The target is calmodulin, the calcium-sensing protein: MADQLTEEQIAEFKEAFSLFDKDGDGTITTKELGTVMRSLGQNPTEAELADMINEVDADGNGTIDFPEFLTMMARKMKDTDSEEEILEAFKVFDKDGNGFISAAELRHIMTNLGEKLTDEEVDEMIREADIDGDGQINYEEFVKMMMSK

The starting design is a 75-residue minibinder: PLNPGTRGGRYWRRLIRSLDEVTRPFRIILIALRFLLILPERIGAKKMAKNIEEEMEETEKQMREAIRRTFVEPQ

Folding the sequences together gives this model.
């Protein structure tokens, strides 16, 4: 699935990789891995750090480079994993927890973004997403819009 | 793809971009944490893996709060 990543996704992976690669030399060493793990309150032994890198180090040089990082992450990310932030947003937008985003909620959200929508403009947004024409946006419709980029 | 010629499509694009900007720093942290989770799982270090899962859950909570502050709470 690495060949299906967008430029934006690759940029995010590279930025995440740089959280480990402090020197910017393109590799993650046991020292760098240990530093990050300790910042999270973990205390891996040197043997554990070496074992971790060896499990994923395809060329056996004792480090993890960005192509290896990217390959591992692509294997672990599935379509359903990409929806998690969208689900979190829907939970926040669906104030009543009834499974729908209302016209009033949508208007409020857009007002916070600096857009004072007329009633007609809110209706236009809903019509764009709303398959059933019921004046509200369910989770399936919301996901479809958010994934449409 | 969104219809680029409608007002509804433009407003949706505005919302999509804003949500992407708000969530992006959290997505980067979650990517890093997912990478970290792979490693202890492979060597059977269950306590480390559980602790990293807890960090991921906290990061998701922080993302949800950032979304709430940006889009729902009064300015």
């Amino acid at each position: 699935m690495a060949d299906q990543l967008t430029e934006e996704q690759i940029a995010e992976f590279k930025e995440a990789f740089s959280l480990f690669d402090k020197d910017g030399d393109g590799t993650i060493t046991t020292k760098e891995l240990g530093t990050v793990m300790r910042s999270l309150g973990q205390n891996p032994t040197e043997a554990e750090l070496a074992d971790m890198i060896n499990e994923v180090d395809a060329d056996g040089n004792g480090t993890i480079d960005f192509p290896e990082f990217l390959t591992m992450m692509a294997r672990k990310m599935k379509d359903t994993d990409s929806e998690e932030e969208i689900l979190e947003a829907f939970k926040v937008f669906d104030k009543d927890g009834n499974g729908f985003i209302s016209a009033a909620e949508l208007r409020h959200i857009m007002t916070n973004l600096g857009e004072k929508l007329t009633d007609e403009e809110v209706d236009e947004m809903i019509r764009e997403a709303d398959i059933d024409g019921d004046g509200q946006i369910n989770y399936e419709e919301f996901v479809k819009m958010m994934m449409s980029k | 793809p969104l219809n680029p010629g409608t007002r509804g499509g433009r407003y949706w694009r505005r919302l999509i971009r804003s949500l992407d900007e708000v969530t992006r720093p959290f997505r980067i942290i979650l990517i890093a944490l997912r990478f970290l989770l792979i490693l202890p799982e492979r060597i059977g270090a269950k306590k480390m893996a559980k602790n990293i899962e807890e960090e991921m859950e906290e990061t998701e909570k922080q993302m949800r709060e950032a979304i709430r502050r940006t889009f729902v709470e009064p300015q």

The binder's long first helix runs across both lobes of calmodulin, meeting hydrophobic surfaces rich in methionine and bordered by glutamates. Its second helix runs back past target Q42, E88 and V92. Every structure and every effect on binding described here comes from computation, with no experiment behind it.

Does mutating the binder from T to N at position 6 and V to L at position 72 help or hurt? Neither: predicted binding is about the same. N6 loses the hydrogen bond T6 makes to target E128, while L72 keeps the old contacts and adds a backbone hydrogen bond to target N112. These changes may offset each other, and the starting design remains the current lead.

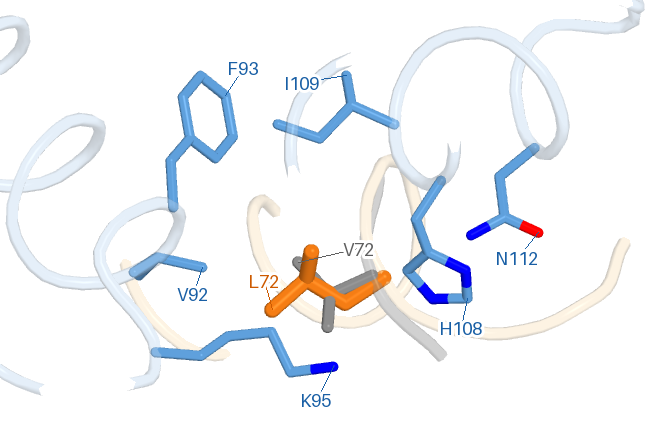
V to L at position 72 beside target V92, K95, H108 and N112, with the old side chain gray, the new one orange and target residues blue. The close-ups each come from a single predicted structure, whose polar contacts are dashed; only those that persist from model to model count as bonds in the text.

True or false: L to W at position 36 with E to A at position 55 weakens binding? True, by prediction, so neither is kept. Binder L36 sits against target F20 and M37, and tryptophan also reaches target L33, V36 and L40. Position 55 only grazes the target either way. The added contacts do not explain the loss, though the large ring may crowd the pocket, since binder F35 loses touch with target I28.

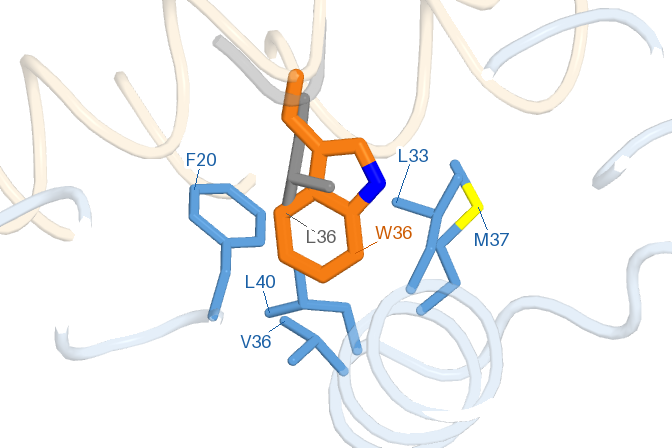
L to W at position 36 among target F20, L33, V36, M37 and L40.

Do A to L at position 45 and M to R at position 63 raise, lower or preserve binding? They raise it in the model, and this variant becomes the current lead. In the loop between the helices, L45 reaches target E48, where alanine had no steady contact. Binder M63 lay against target E85 and E88, and arginine forms salt bridges with both. A positive charge plausibly suits this acidic patch, although either mutation could supply the gain.

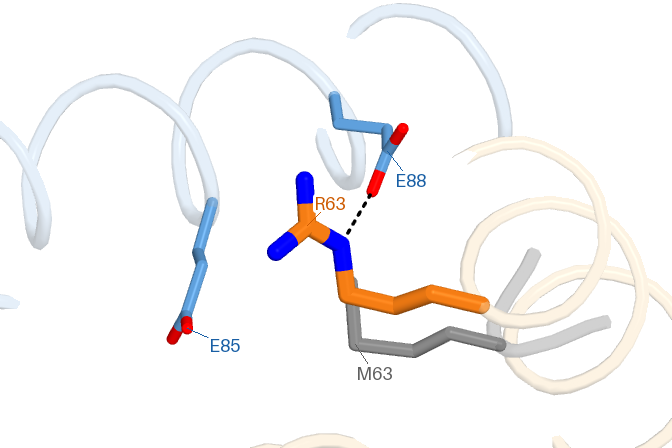
M to R at position 63 with target E85 and E88.

How would you characterise the impact of I to Q at position 38 and F to M at position 71? The modelled complex is greatly destabilised, and both are dropped. Binder I38 rests against target M72 and K76, and F71 against target F93, I109 and L113. The variant has no reliable pose, so its contacts are unknown. Making one hydrophobic contact polar and removing the ring from another may cost too much.

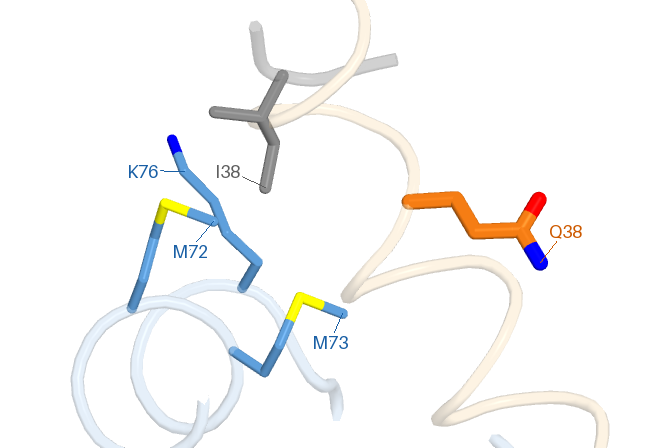
I to Q at position 38, laid onto the current lead's pose near target M72, M73 and K76.

What's the verdict on L to I at position 2 and R to F at position 14? Unfavorable: predicted binding is weaker, and the current lead stays. Binder I2 touches target M145 and S148 just as leucine does. F14 still lies against target M110 and L113, but gives up arginine's salt bridge to E115 and hydrogen bond to the L113 backbone. Those losses may contribute, but this step cannot establish the cause.

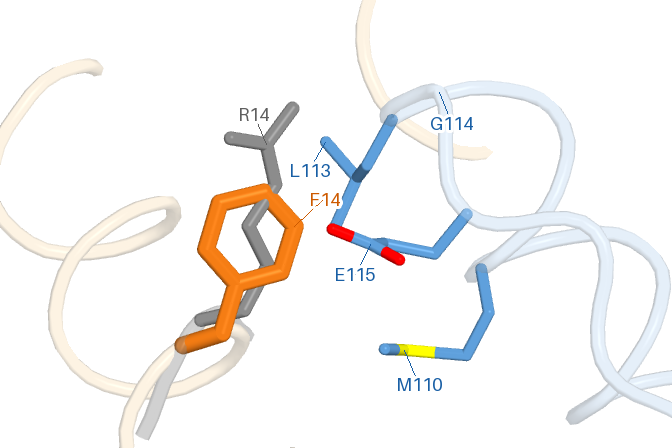
R to F at position 14 beside target M110, L113 and E115.

Does pairing L to V at position 33 with R to Y at position 42 help or hurt? It hurts badly in the prediction, and the pair is discarded. Binder L33 touches target L40, while R42 lies along target E55 and V56 and hydrogen bonds to the E55 backbone. Valine has less reach and tyrosine is more rigid, but with no dependable pose for the variant, we cannot say which matters.

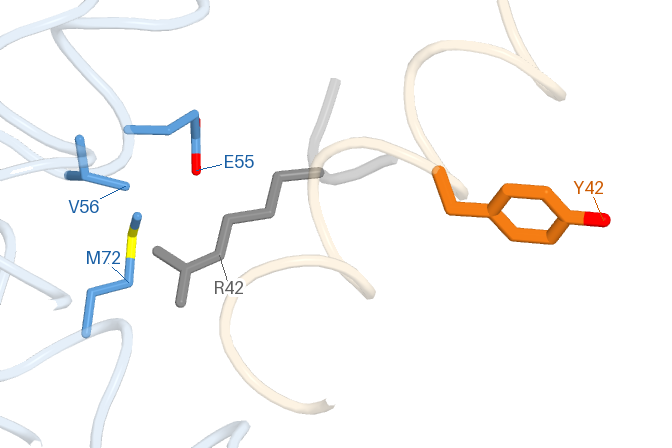
R to Y at position 42, laid onto the current lead's pose near target E55, V56 and M72.

True or false: L to P at position 15 with I to P at position 38 loosens binding? True, and the predicted loss is large, so we keep neither. Position 15 trades target F93 for M110, and P38 only brushes target M72 and K76. Both sit in the first helix, where proline cannot donate the backbone hydrogen bond a helix needs. Distortion could explain why binder L2 and T6 also lose contacts.

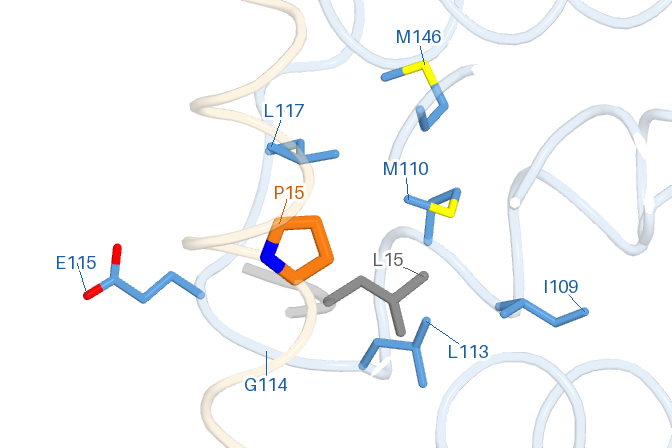
L to P at position 15 near target I109, M110, L113 and M146.

Do R to K at position 34 and I to V at position 52 raise, lower or preserve binding? They lower it sharply in the model and are set aside. In the current lead, binder R34 lies against target M73 and M77, and I52 against target M37. Both replacements are a little shorter but chemically similar. No trustworthy pose emerges, and the old contacts do not explain so large a fall.

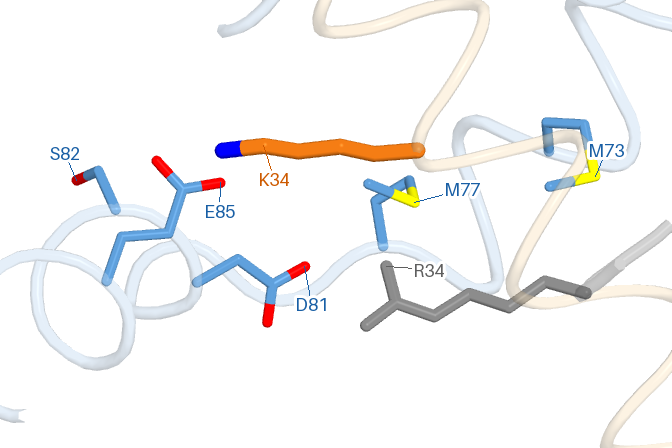
R to K at position 34, laid onto the current lead's pose near target M73, M77 and D81.

What do A to G at position 32 and E to G at position 73 do to the bound state? They are predicted to destabilise it, so the current lead stands. Binder A32 sets its methyl group against target F20, which glycine scarcely reaches. In the tail, G73 loses the backbone hydrogen bond to target N112, though binder V72 picks one up. Lost packing and a more flexible backbone are both plausible costs.

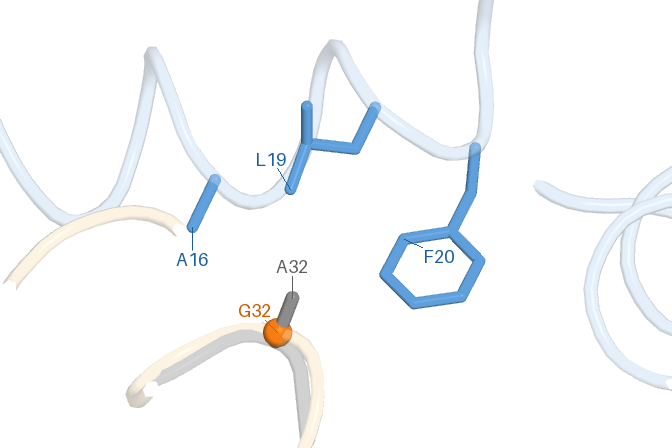
A to G at position 32 facing target A16, L19 and F20.

What's the verdict on L to I at position 2 and P to L at position 40? Favorable: predicted binding is stronger, and this becomes the current lead. Binder I2 again keeps leucine's contacts. P40 hardly reaches target M37 and M52, whereas leucine settles against both. Leucine suits these flexible, nonpolar side chains and favors a helix, making it the likelier contributor, though it is not tested alone.

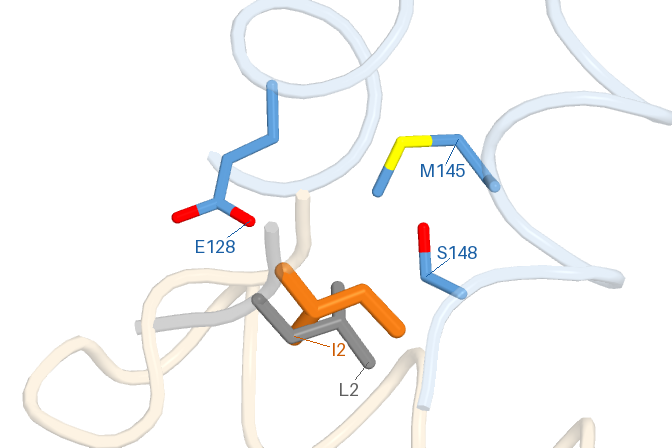
L to I at position 2 near target E128, M145 and S148.

Do W to M at position 12 and R to D at position 42 help or hurt? Neither, as computed binding hardly moves, and they are not adopted. Binder W12 fills a pocket lined by target M125, A129, I137, F142, M145 and M146; methionine keeps only M125 and M145 and loses the hydrogen bond to the M125 backbone. D42 exchanges one like-charge neighbor, target K76, for another, E55. The contacts do not explain why so little changes.

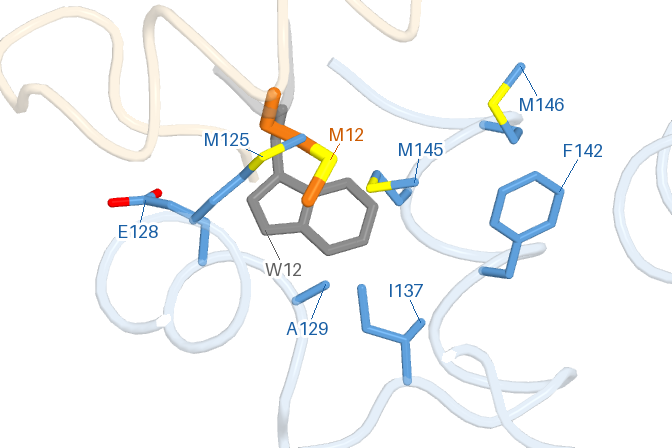
W to M at position 12 among target M125, I137, F142, M145 and M146.

True or false: R to K at position 14 with I to L at position 43 weakens binding? False; predicted binding is roughly equal, and the current lead stays. Binder K14 preserves the salt bridge to target E115 and the hydrogen bond to the L113 backbone. L43, like isoleucine, touches target D51, M52 and E55. Similar chemistry appears to do a similar job.

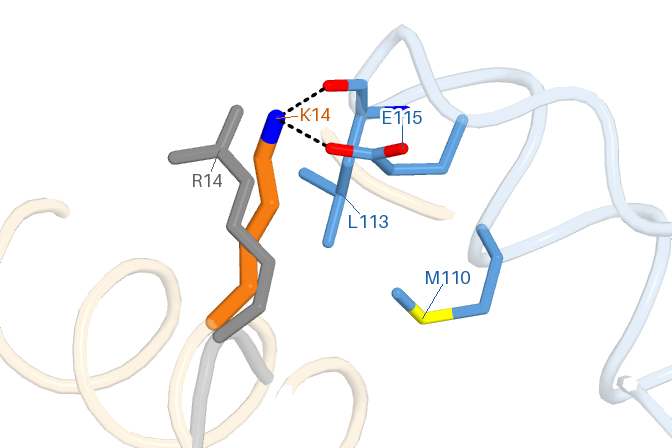
R to K at position 14 with target M110, L113 and E115.

Do I to E at position 16 and T to R at position 70 raise, lower or preserve binding? They preserve it in the model and are not carried forward. Binder E16 keeps contact with target M146 and adds a salt bridge to K149. R70 hydrogen bonds to the backbone of target N112 and meets L113, both of which threonine only skims. The new polar bonds may just repay the cost of shedding water.

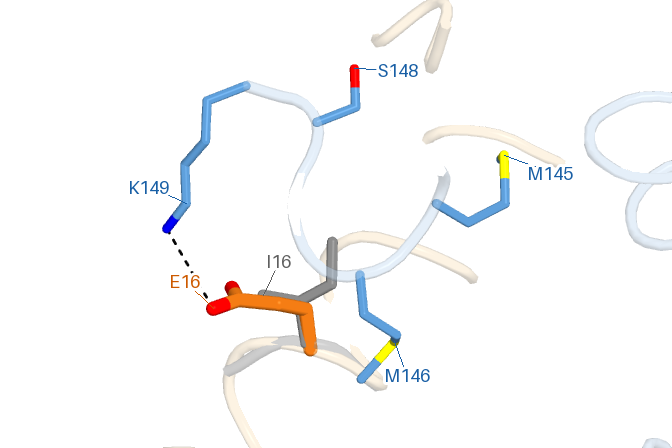
I to E at position 16 near target M145, M146 and K149.

How do R to I at position 24 and I to R at position 28 affect the bound state? The prediction is destabilisation, so both are dropped. Binder R24 forms salt bridges with target E8, E12 and E15, while isoleucine finds no steady partner. I28 fits against target E12, E15 and A16, but arginine touches only E15, without a salt bridge. Where the charge sits seems to matter, since net charge is unchanged.

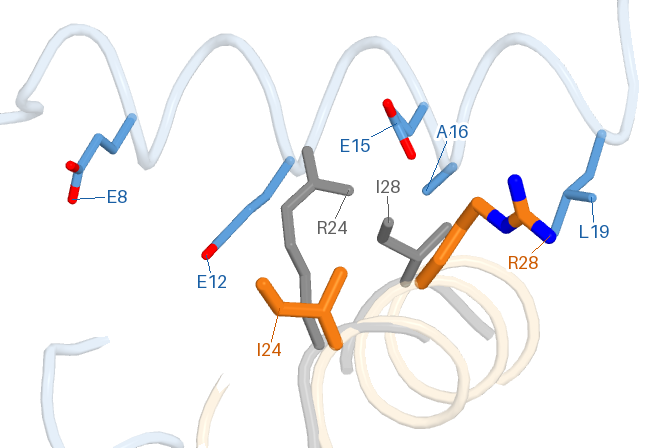
R to I at position 24 and I to R at position 28 beside target E8, E12, E15 and A16.

What's the verdict on R to F at position 14 with E to K at position 60? Indifferent: no real change is predicted, and the current lead holds. Binder F14 again loses arginine's polar bonds to target L113 and E115. K60 gains a salt bridge to target E84, where glutamate only grazed E88. That might compensate, or F14 may simply cost little in this design.

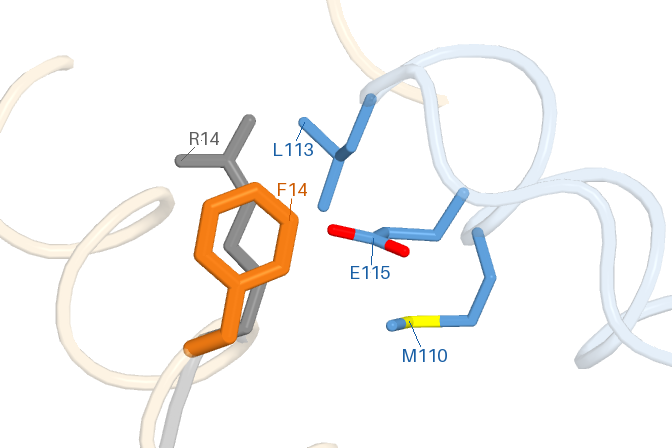
R to F at position 14 against target M110, L113 and E115.

Do I to L at position 16 and E to K at position 60 help or hurt? Neither, by prediction, and they are not kept. Binder L16 touches target M146 as isoleucine does, and K60 again pairs with target E84. The bridge brings no evident gain beside this mild mutation, which weakens the idea that it compensated in the previous step.

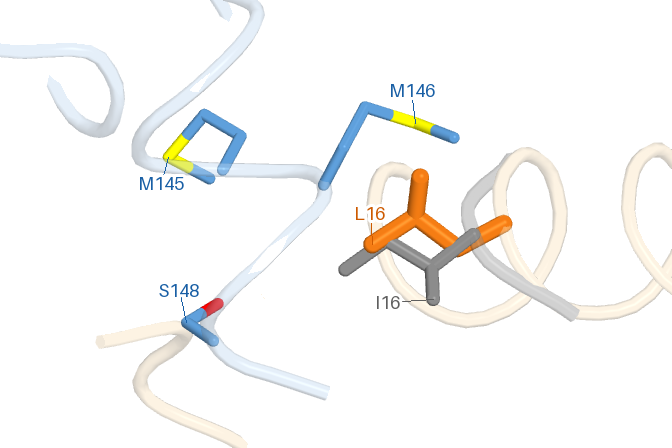
I to L at position 16 near target M145, M146 and S148.

The best design overall carries L to I at position 2, P to L at position 40, A to L at position 45 and M to R at position 63. It is predicted to bind far better than the start, with a confidently modelled interface: PINPGTRGGRYWRRLIRSLDEVTRPFRIILIALRFLLILLERIGLKKMAKNIEEEMEETEKQRREAIRRTFVEPQ

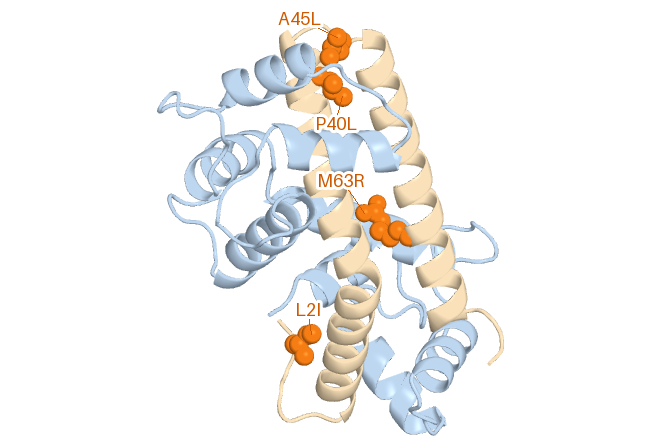
The final complex, with the target pale blue, the binder pale orange and side chains that differ from the start as orange spheres.

So what does calmodulin want? The predictions favor a continuous helix presenting hydrophobic side chains to both lobes. Binder I31, A32, F35, L36, I38, L39 and L40 cover the N-terminal lobe, while Y11, L15, L19 and F71 meet the C-terminal lobe, along with position 12, where either tryptophan or methionine appears acceptable. At the acidic edges, the predictions favor arginine at binder positions 24 and 63, facing target E8, E12 and E15, and E85 and E88, respectively. Positions 14, 16, 43 and 60 show some tolerance, and extra salt bridges do not guarantee a gain.

With the caution that every mutation comes with a partner, the predictions argue against proline or glycine within the first helix, tryptophan at position 36, and moving the charge from 24 to 28. They also favor leaving binder L33, R34, I38, I52 and F71 alone, since even mild-looking replacements among them accompany large predicted losses in binding.